Tuning a minibinder against a winged helix-turn-helix regulator

The target is a winged helix-turn-helix transcriptional regulator from an Acidobacteriota bacterium, possibly a single domain of it: MGVLRTEPKKKSVMSQEEYITLFSILRDAKEISKTKHTFYDLEDSENVITTKKKFQFIAQKESIDVIVRRVRGTNSLSFTFPKSSRKSYSRRTRISSEECKKRILTVLEGAQSPMRKNEIIRAAGISGSTWNTRIKELLDEGCVSREGQRRETRYTFVKWL

The starting binder has 63 residues: SENIMQILMYMIELQARYARRRRELEAAGDEEGLRRARENFRWKMRVSSKALRKEIAKYLANQ

Predicted complex (target, then binder):
Amino acid sequence: MGVLRTEPKKKSVMSQEEYITLFSILRDAKEISKTKHTFYDLEDSENVITTKKKFQFIAQKESIDVIVRRVRGTNSLSFTFPKSSRKSYSRRTRISSEECKKRILTVLEGAQSPMRKNEIIRAAGISGSTWNTRIKELLDEGCVSREGQRRETRYTFVKWL
Amino acid sequence: SENIMQILMYMIELQARYARRRRELEAAGDEEGLRRARENFRWKMRVSSKALRKEIAKYLANQ
């Protein structure tokens, strides 16, 4: 008769510090890619296969639509960020504009204080790239109130859609 | 209008939530919690009142 055996799950292959560093690189590459091609040149100590998987993991966790490829004949990775999802049949899950707005409103309705953009994005599990369009729609529809300027901007629930 | 009614319903709900939360915090003797709950309620009511006035003005302008 067999016996159920348990062991602790191993720690993530990527440290918190490494995650933050690689996420910062990916985020910057996304912004720069609007006007220029972006690449990551690996150090001699970095494995191309492992590093590619790390960027893909972070992109999936942060809901960033990116294609990471090794540049043929080099020790570099290239990043491609699709402008829209209209041609993407990737395994990445898309959320509708309606679902995104409902997530934002749900977070704000339950909040104990006015919230900043970054707090809302993290709590709603949405990408920063969708924020500008969705929050503008919510403001125009009267669902959200905005106070303050730039970095001090806070948002408050008013009504559902 | 539907927007006005939705904001009014939310403001009524805020009052009910605050009344319940206040009673719970008073029972627990949590003075800091009471201050935070009052501030949160006042903030949300001020925002909703401003939004309500805006919606009423918009409705009247379209009559």

The target's site combines helix residues such as Glu109, a loop from Ala111 to Pro114, strand residues including Thr156 and Phe157, and a tail bearing Val158 and Lys159. The binder's first helix meets Glu109 and Phe157 through Lys159, while its second meets the loop, Thr156 and Val158. All structures and binding effects here are computed predictions, not measurements.

Each round changes the binder and compares it with the parent, the best design so far.

What does Asn3 to Leu do? Prediction: binding is greatly reduced. The binder's Asn3, in its first helix, hydrogen-bonds to the target's Lys159 and rests against it. Leucine cannot make that bond, which may be why no reliable complex emerges.

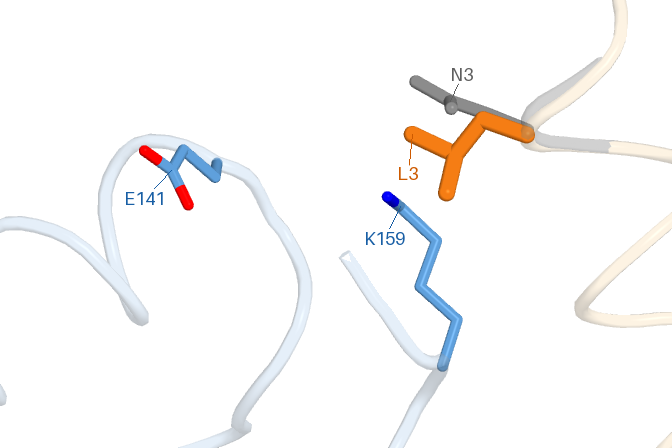
Asn3 to Leu overlaid on the parent's pose near Glu141 and Lys159, with the old side chain gray, the new one orange and target residues blue. These views use one predicted model apiece and draw its polar contacts as dashes; a bond that most other predictions lack is treated as absent in the text.

How does Lys50 to His, in the second helix, fare? Prediction: binding is essentially unchanged. Neither side chain holds a lasting target contact. The binder's Trp43 loses its hydrogen bond to the target's Thr156, apparently at little cost.

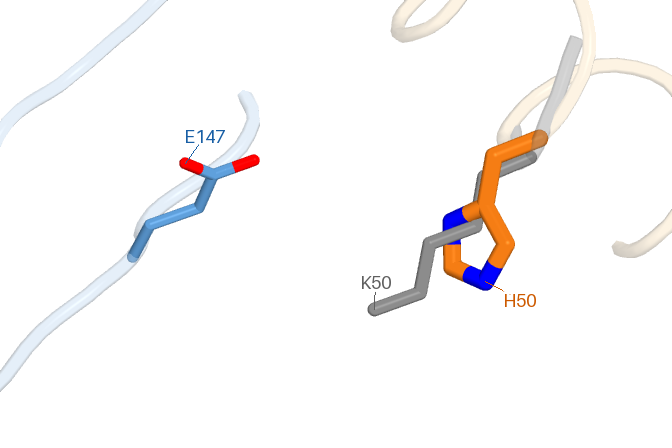
Lys50 to His, with the target's Glu147.

What about Val47 to Tyr? Prediction: affinity falls sharply. Valine, in the second helix, sits against the target's Thr156. With tyrosine the binder finds no dependable placement, suggesting too little room for a ring.

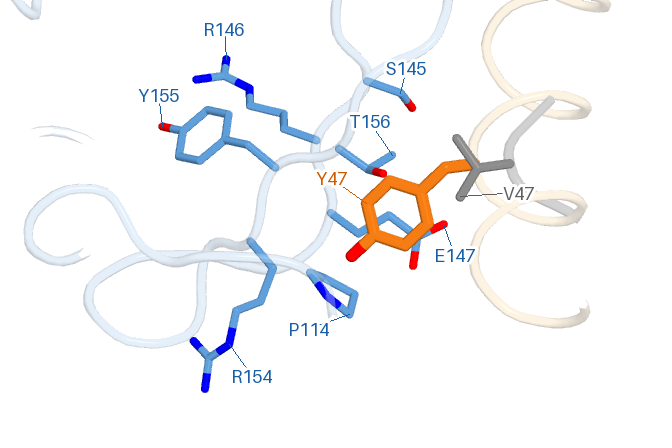
Val47 to Tyr, near the target's Pro114, Glu147 and Thr156.

One turn away, what follows from Lys44 to Arg? Prediction: binding is improved, and this becomes the parent. Lysine hydrogen-bonds to the target backbone at Ala111, whereas arginine also reaches it at Glu109, plausibly because its broad guanidinium group can bridge neighboring carbonyls. The binder's Tyr10 gains a hydrogen bond and packing with Glu109, and its Trp43 trades the Thr156 bond for one to the Gln112 backbone.

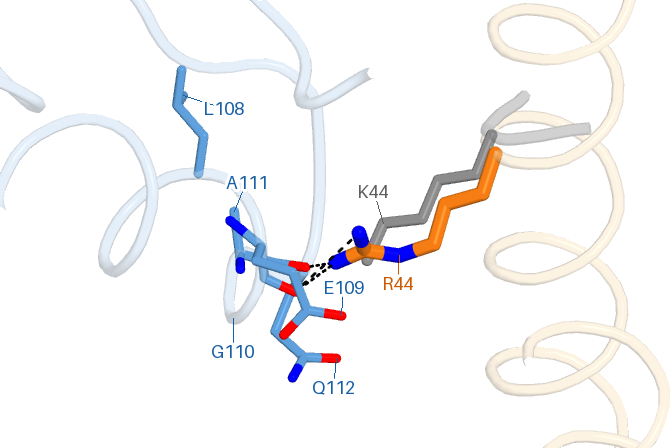
Lys44 to Arg, with target residues Leu108 through Gln112.

How do Gln6 to Tyr, Trp43 to Leu and Arg46 to Tyr act together? Prediction: the effect is strongly negative, with no trustworthy complex. In the parent, Gln6 leans on the target's Lys159, Trp43 covers Gln112, Ser113, Pro114 and Thr156, and Arg46 has no lasting partner. Losing the broad indole could matter, but the changes cannot be separated.

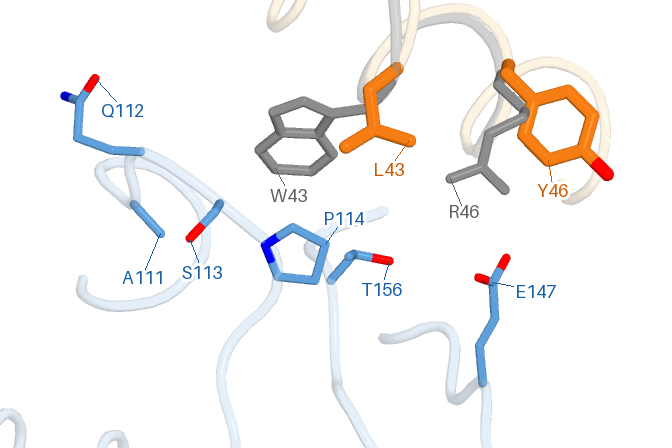
Trp43 to Leu and Arg46 to Tyr overlaid on the parent's pose, near the target's Pro114, Glu147 and Thr156.

What happens with Trp43 to Tyr alone? Prediction: computed binding goes far down. Tryptophan lies across the target loop and bonds to the Gln112 backbone. Tyrosine is also aromatic, yet this variant has no credible docking, so there are no new contacts to explain the loss.

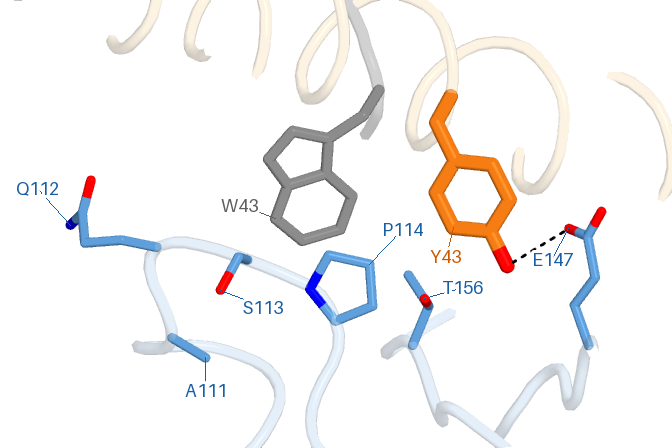
Trp43 to Tyr, beside the target's Ala111 to Pro114 loop and Thr156.

And Val47 to Ala? Prediction: affinity rises, giving a new parent. Alanine still touches the target's Thr156, and the binder's Asn3 and Lys50 gain hydrogen bonds to the backbone of Glu141 and Arg146, respectively. Tyr10 loses its packing on Glu109, and Trp43 its Gln112 bond. A smaller side chain probably lets the helix settle closer, consistent with tyrosine's result here.

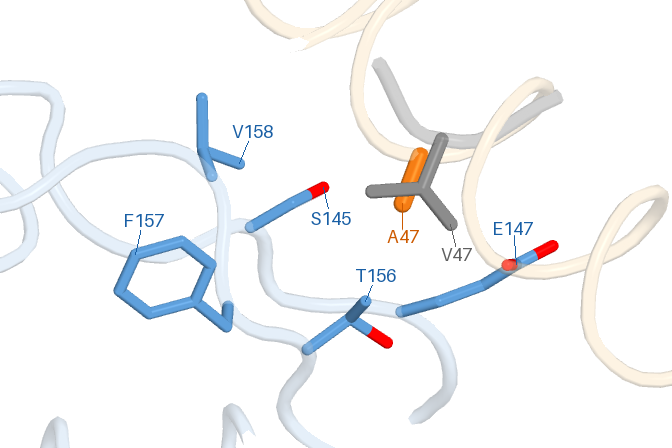
Val47 to Ala, with the target's Ser145, Thr156 and Val158.

On this parent, what does Trp43 to Tyr do? Prediction: binding is about unchanged, and tryptophan stays. Tyrosine covers the same target residues and adds a hydrogen bond to the Ala111 backbone, while the binder's Asn40 bonds to the backbone of Ala111 and Gln112. Only position 47 differs from the earlier attempt, so tolerance for tyrosine seems to depend on that neighbor.

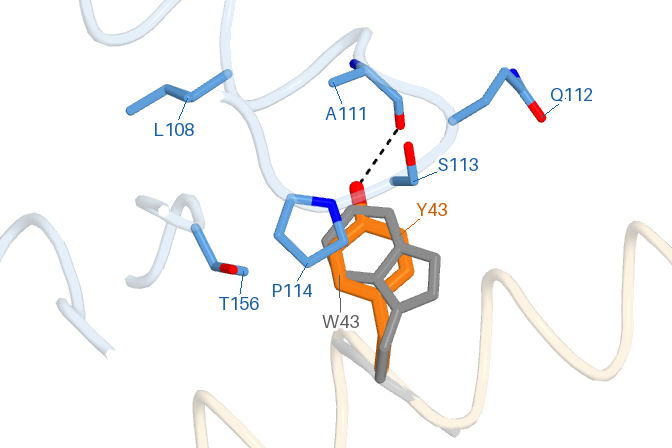
Trp43 to Tyr, with the target's Ala111, Pro114 and Thr156.

Suppose Glu2 to Asn and Glu13 to Val accompany Trp43 to Tyr? Prediction: binding is reduced. Positions 2 and 13, in the first helix, make no lasting target contact before or after. Tyr43 bonds to the target backbone at Ala111 and Ser113, but the binder's Gln6 loses its hydrogen bond to Lys159 and its Arg17 the salt bridge to Glu109. Since Tyr43 alone is neutral, the added changes may disturb the first helix indirectly.

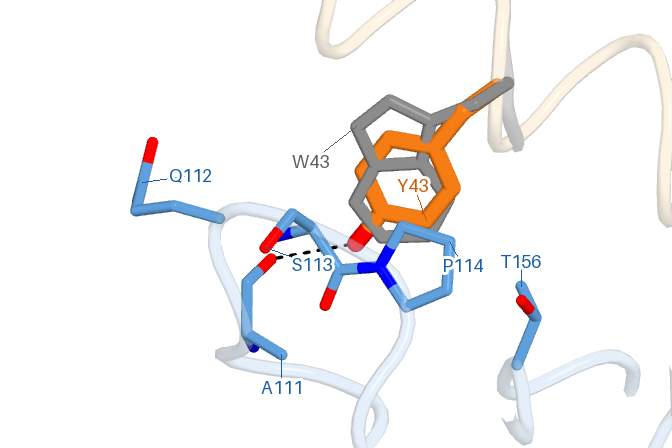
Trp43 to Tyr, with the target's Ala111, Ser113 and Pro114.

What comes of Gln6 to Asn, Tyr10 to Asp and Arg17 to Lys? Prediction: affinity falls steeply, and no convincing complex forms. All three first-helix side chains get shorter. In the parent, Gln6 bonds to the target's Lys159, Tyr10 bonds to Glu109 and lies against Phe157 and Val158, and Arg17 pairs with Glu109. Aspartate removes a ring and may repel Glu109, though its share of the loss is unknown.

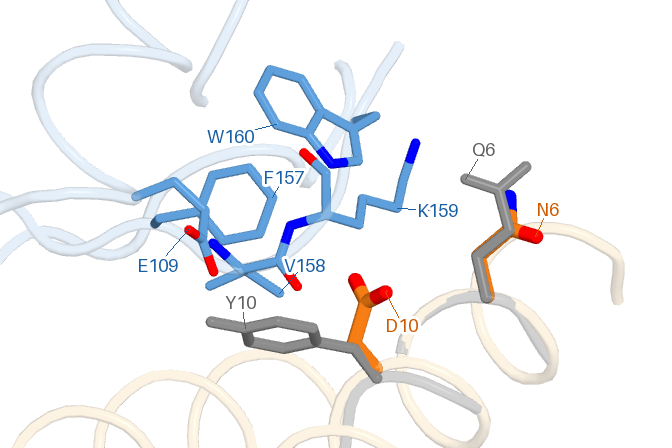
Tyr10 to Asp and Gln6 to Asn overlaid on the parent's pose, near the target's Glu109, Phe157 and Lys159.

How does Gln6 to Tyr fare by itself? Prediction: the effect is strongly negative. Tyrosine still touches the target's Lys159 but lacks glutamine's hydrogen bond. The ring may fit poorly, although the contacts hardly explain so large a drop.

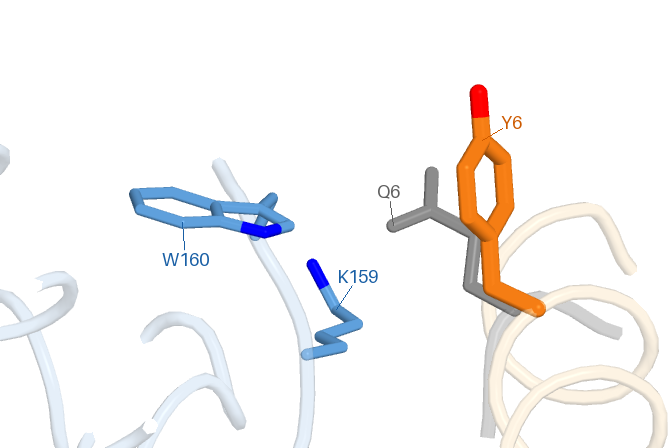
Gln6 to Tyr, with the target's Lys159 and Trp160.

What about Glu55 to Leu, late in the second helix? Prediction: computed binding goes down. Glutamate grazes the target's Gly142, leucine grazes Asp140, and the binder's Asn3 loses its bond to the Glu141 backbone. A hydrophobic group may be ill suited to this polar edge.

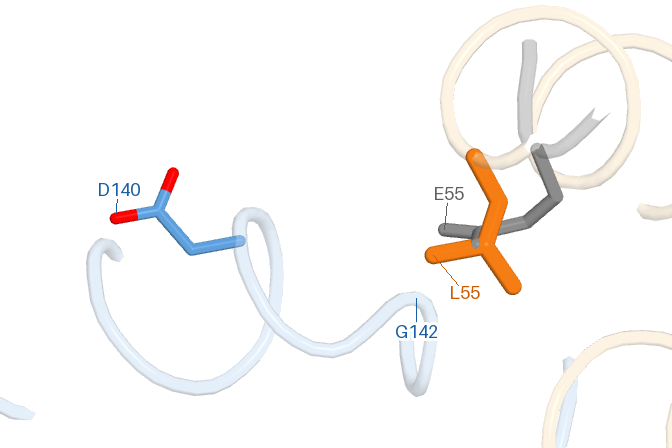
Glu55 to Leu, with the target's Asp140 and Gly142.

What is the effect of Arg17 to Lys alone? Prediction: binding is reduced. Arginine forms a salt bridge with the target's Glu109, while lysine holds no lasting contact. The charge is the same, so reach or geometry probably matters.

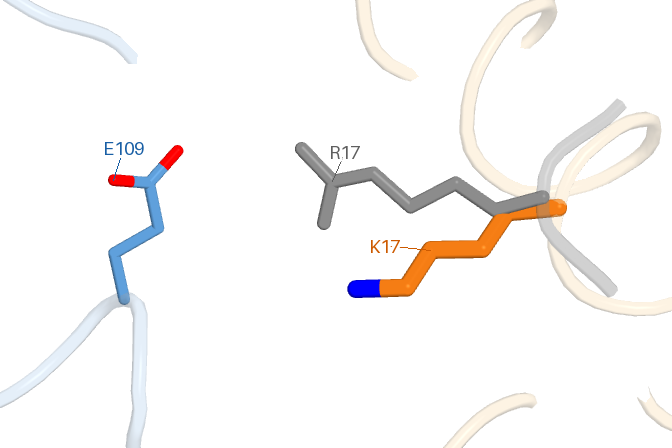
Arg17 to Lys, with the target's Glu109.

Where does Asn40 to Gln lead? Prediction: affinity holds about level. Both amides only brush the target's Ala111 and Gln112 from the second helix, so the extra length seems to add nothing.

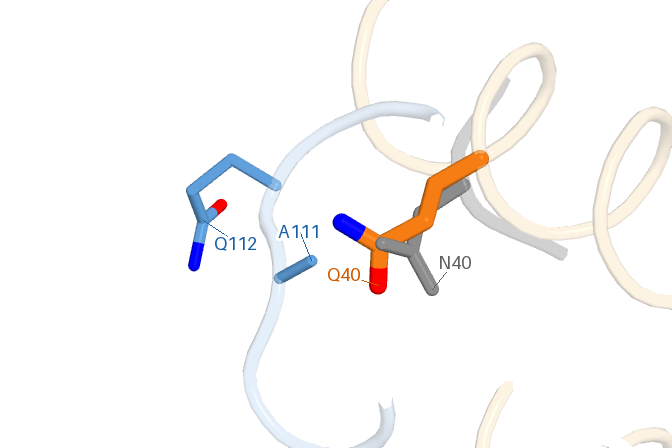
Asn40 to Gln, with the target's Ala111 and Gln112.

How do Ile7 to Tyr, Trp43 to Lys and Ala51 to Trp combine? Prediction: binding is greatly reduced, leaving no reliable placement. The binder's Ile7 and Ala51 both touch the target's Val158, where larger rings could crowd, and lysine lacks the flat face Trp43 offers the loop. Any of these could be responsible.

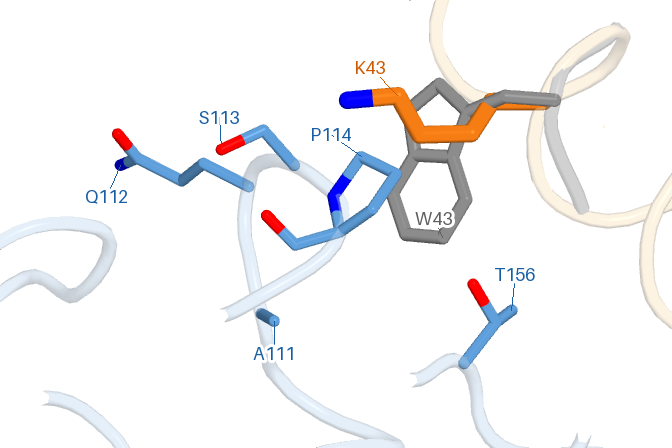
Trp43 to Lys overlaid on the parent's pose, near the target's Gln112, Pro114 and Thr156.

What does Glu55 to Gln do? Prediction: the effect is roughly neutral. Glutamine hydrogen-bonds to the target's Asp140 backbone and sits against Gly142, which glutamate only grazes. The binder's Ala47 backbone gains a bond to Ser145, but its Arg17 loses the Glu109 salt bridge, so gains and losses may cancel.

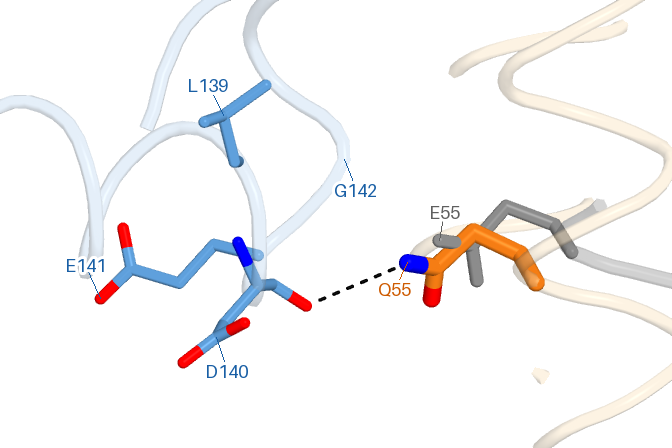
Glu55 to Gln, with target residues Leu139 through Gly142.

And Trp43 to Glu? Prediction: computed binding goes sharply down, with no dependable complex. A carboxylate is probably a poor replacement for the ring covering the target's Pro114 and Thr156, and it cannot donate hydrogen bonds to the loop's carbonyls.

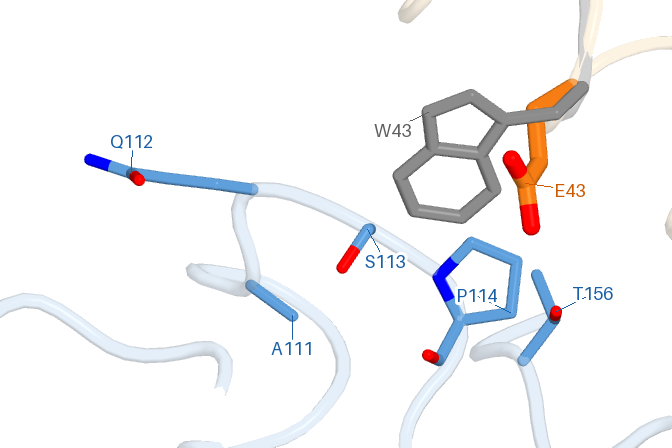
Trp43 to Glu overlaid on the parent's pose, near the target's Ala111 to Pro114 loop and Thr156.

What results from Glu2 to Asn, Leu25 to Ala and Trp43 to Tyr? Prediction: affinity rises, and all three are kept. Positions 2 and 25 have no lasting target contact either way. Tyr43 preserves tryptophan's packing and bonds to the target's Ala111 backbone. The binder's Arg36 now touches Gln112 and bonds to it through its own backbone, and Tyr10 again rests on Glu109, while Gln6 loses its Lys159 bond. Tyr43 alone is neutral on this parent, so the gain belongs to the combination, and the contacts do not reveal how the distant changes contribute.

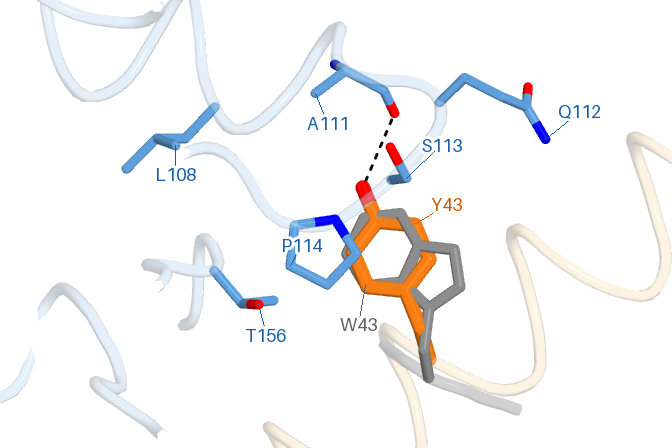
Trp43 to Tyr, with the target's Leu108, Ala111, Pro114 and Thr156.

This is the best design overall, with a confidently modelled interface and predicted binding far above the start. It carries Asn2, Ala25, Tyr43, Arg44 and Ala47: SNNIMQILMYMIELQARYARRRREAEAAGDEEGLRRARENFRYRMRASSKALRKEIAKYLANQ

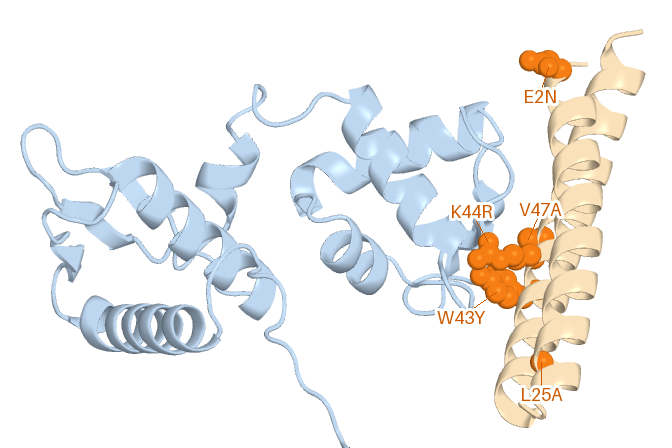
The final complex, with the target pale blue, the binder pale orange and side chains that differ from the start as orange spheres.

On the binder's second helix, the predictions favor an aromatic ring at 43 over the target's loop and Thr156, either tryptophan or, with Ala47 present, tyrosine. They favor arginine at 44, which in the final model bonds to the target backbone at Leu108, Glu109 and Ala111 and forms a salt bridge with Glu109. Position 47 does best small, against Thr156.

On the first helix, they favor the amides Asn3 and Gln6 beside the target's Lys159, and arginine over lysine at 17, facing Glu109. The binder's Tyr10 against Glu109 and Phe157, and its Ile7 and Ala51 against Val158, also carry the modelled interface, though none is changed alone. Binder positions 40 and 50 tolerate the swaps tried. The predictions argue against bulky rings at 6 and 47, leucine at 3 and 55, and non-aromatic residues at 43, and they suggest retesting a change once its neighbors differ.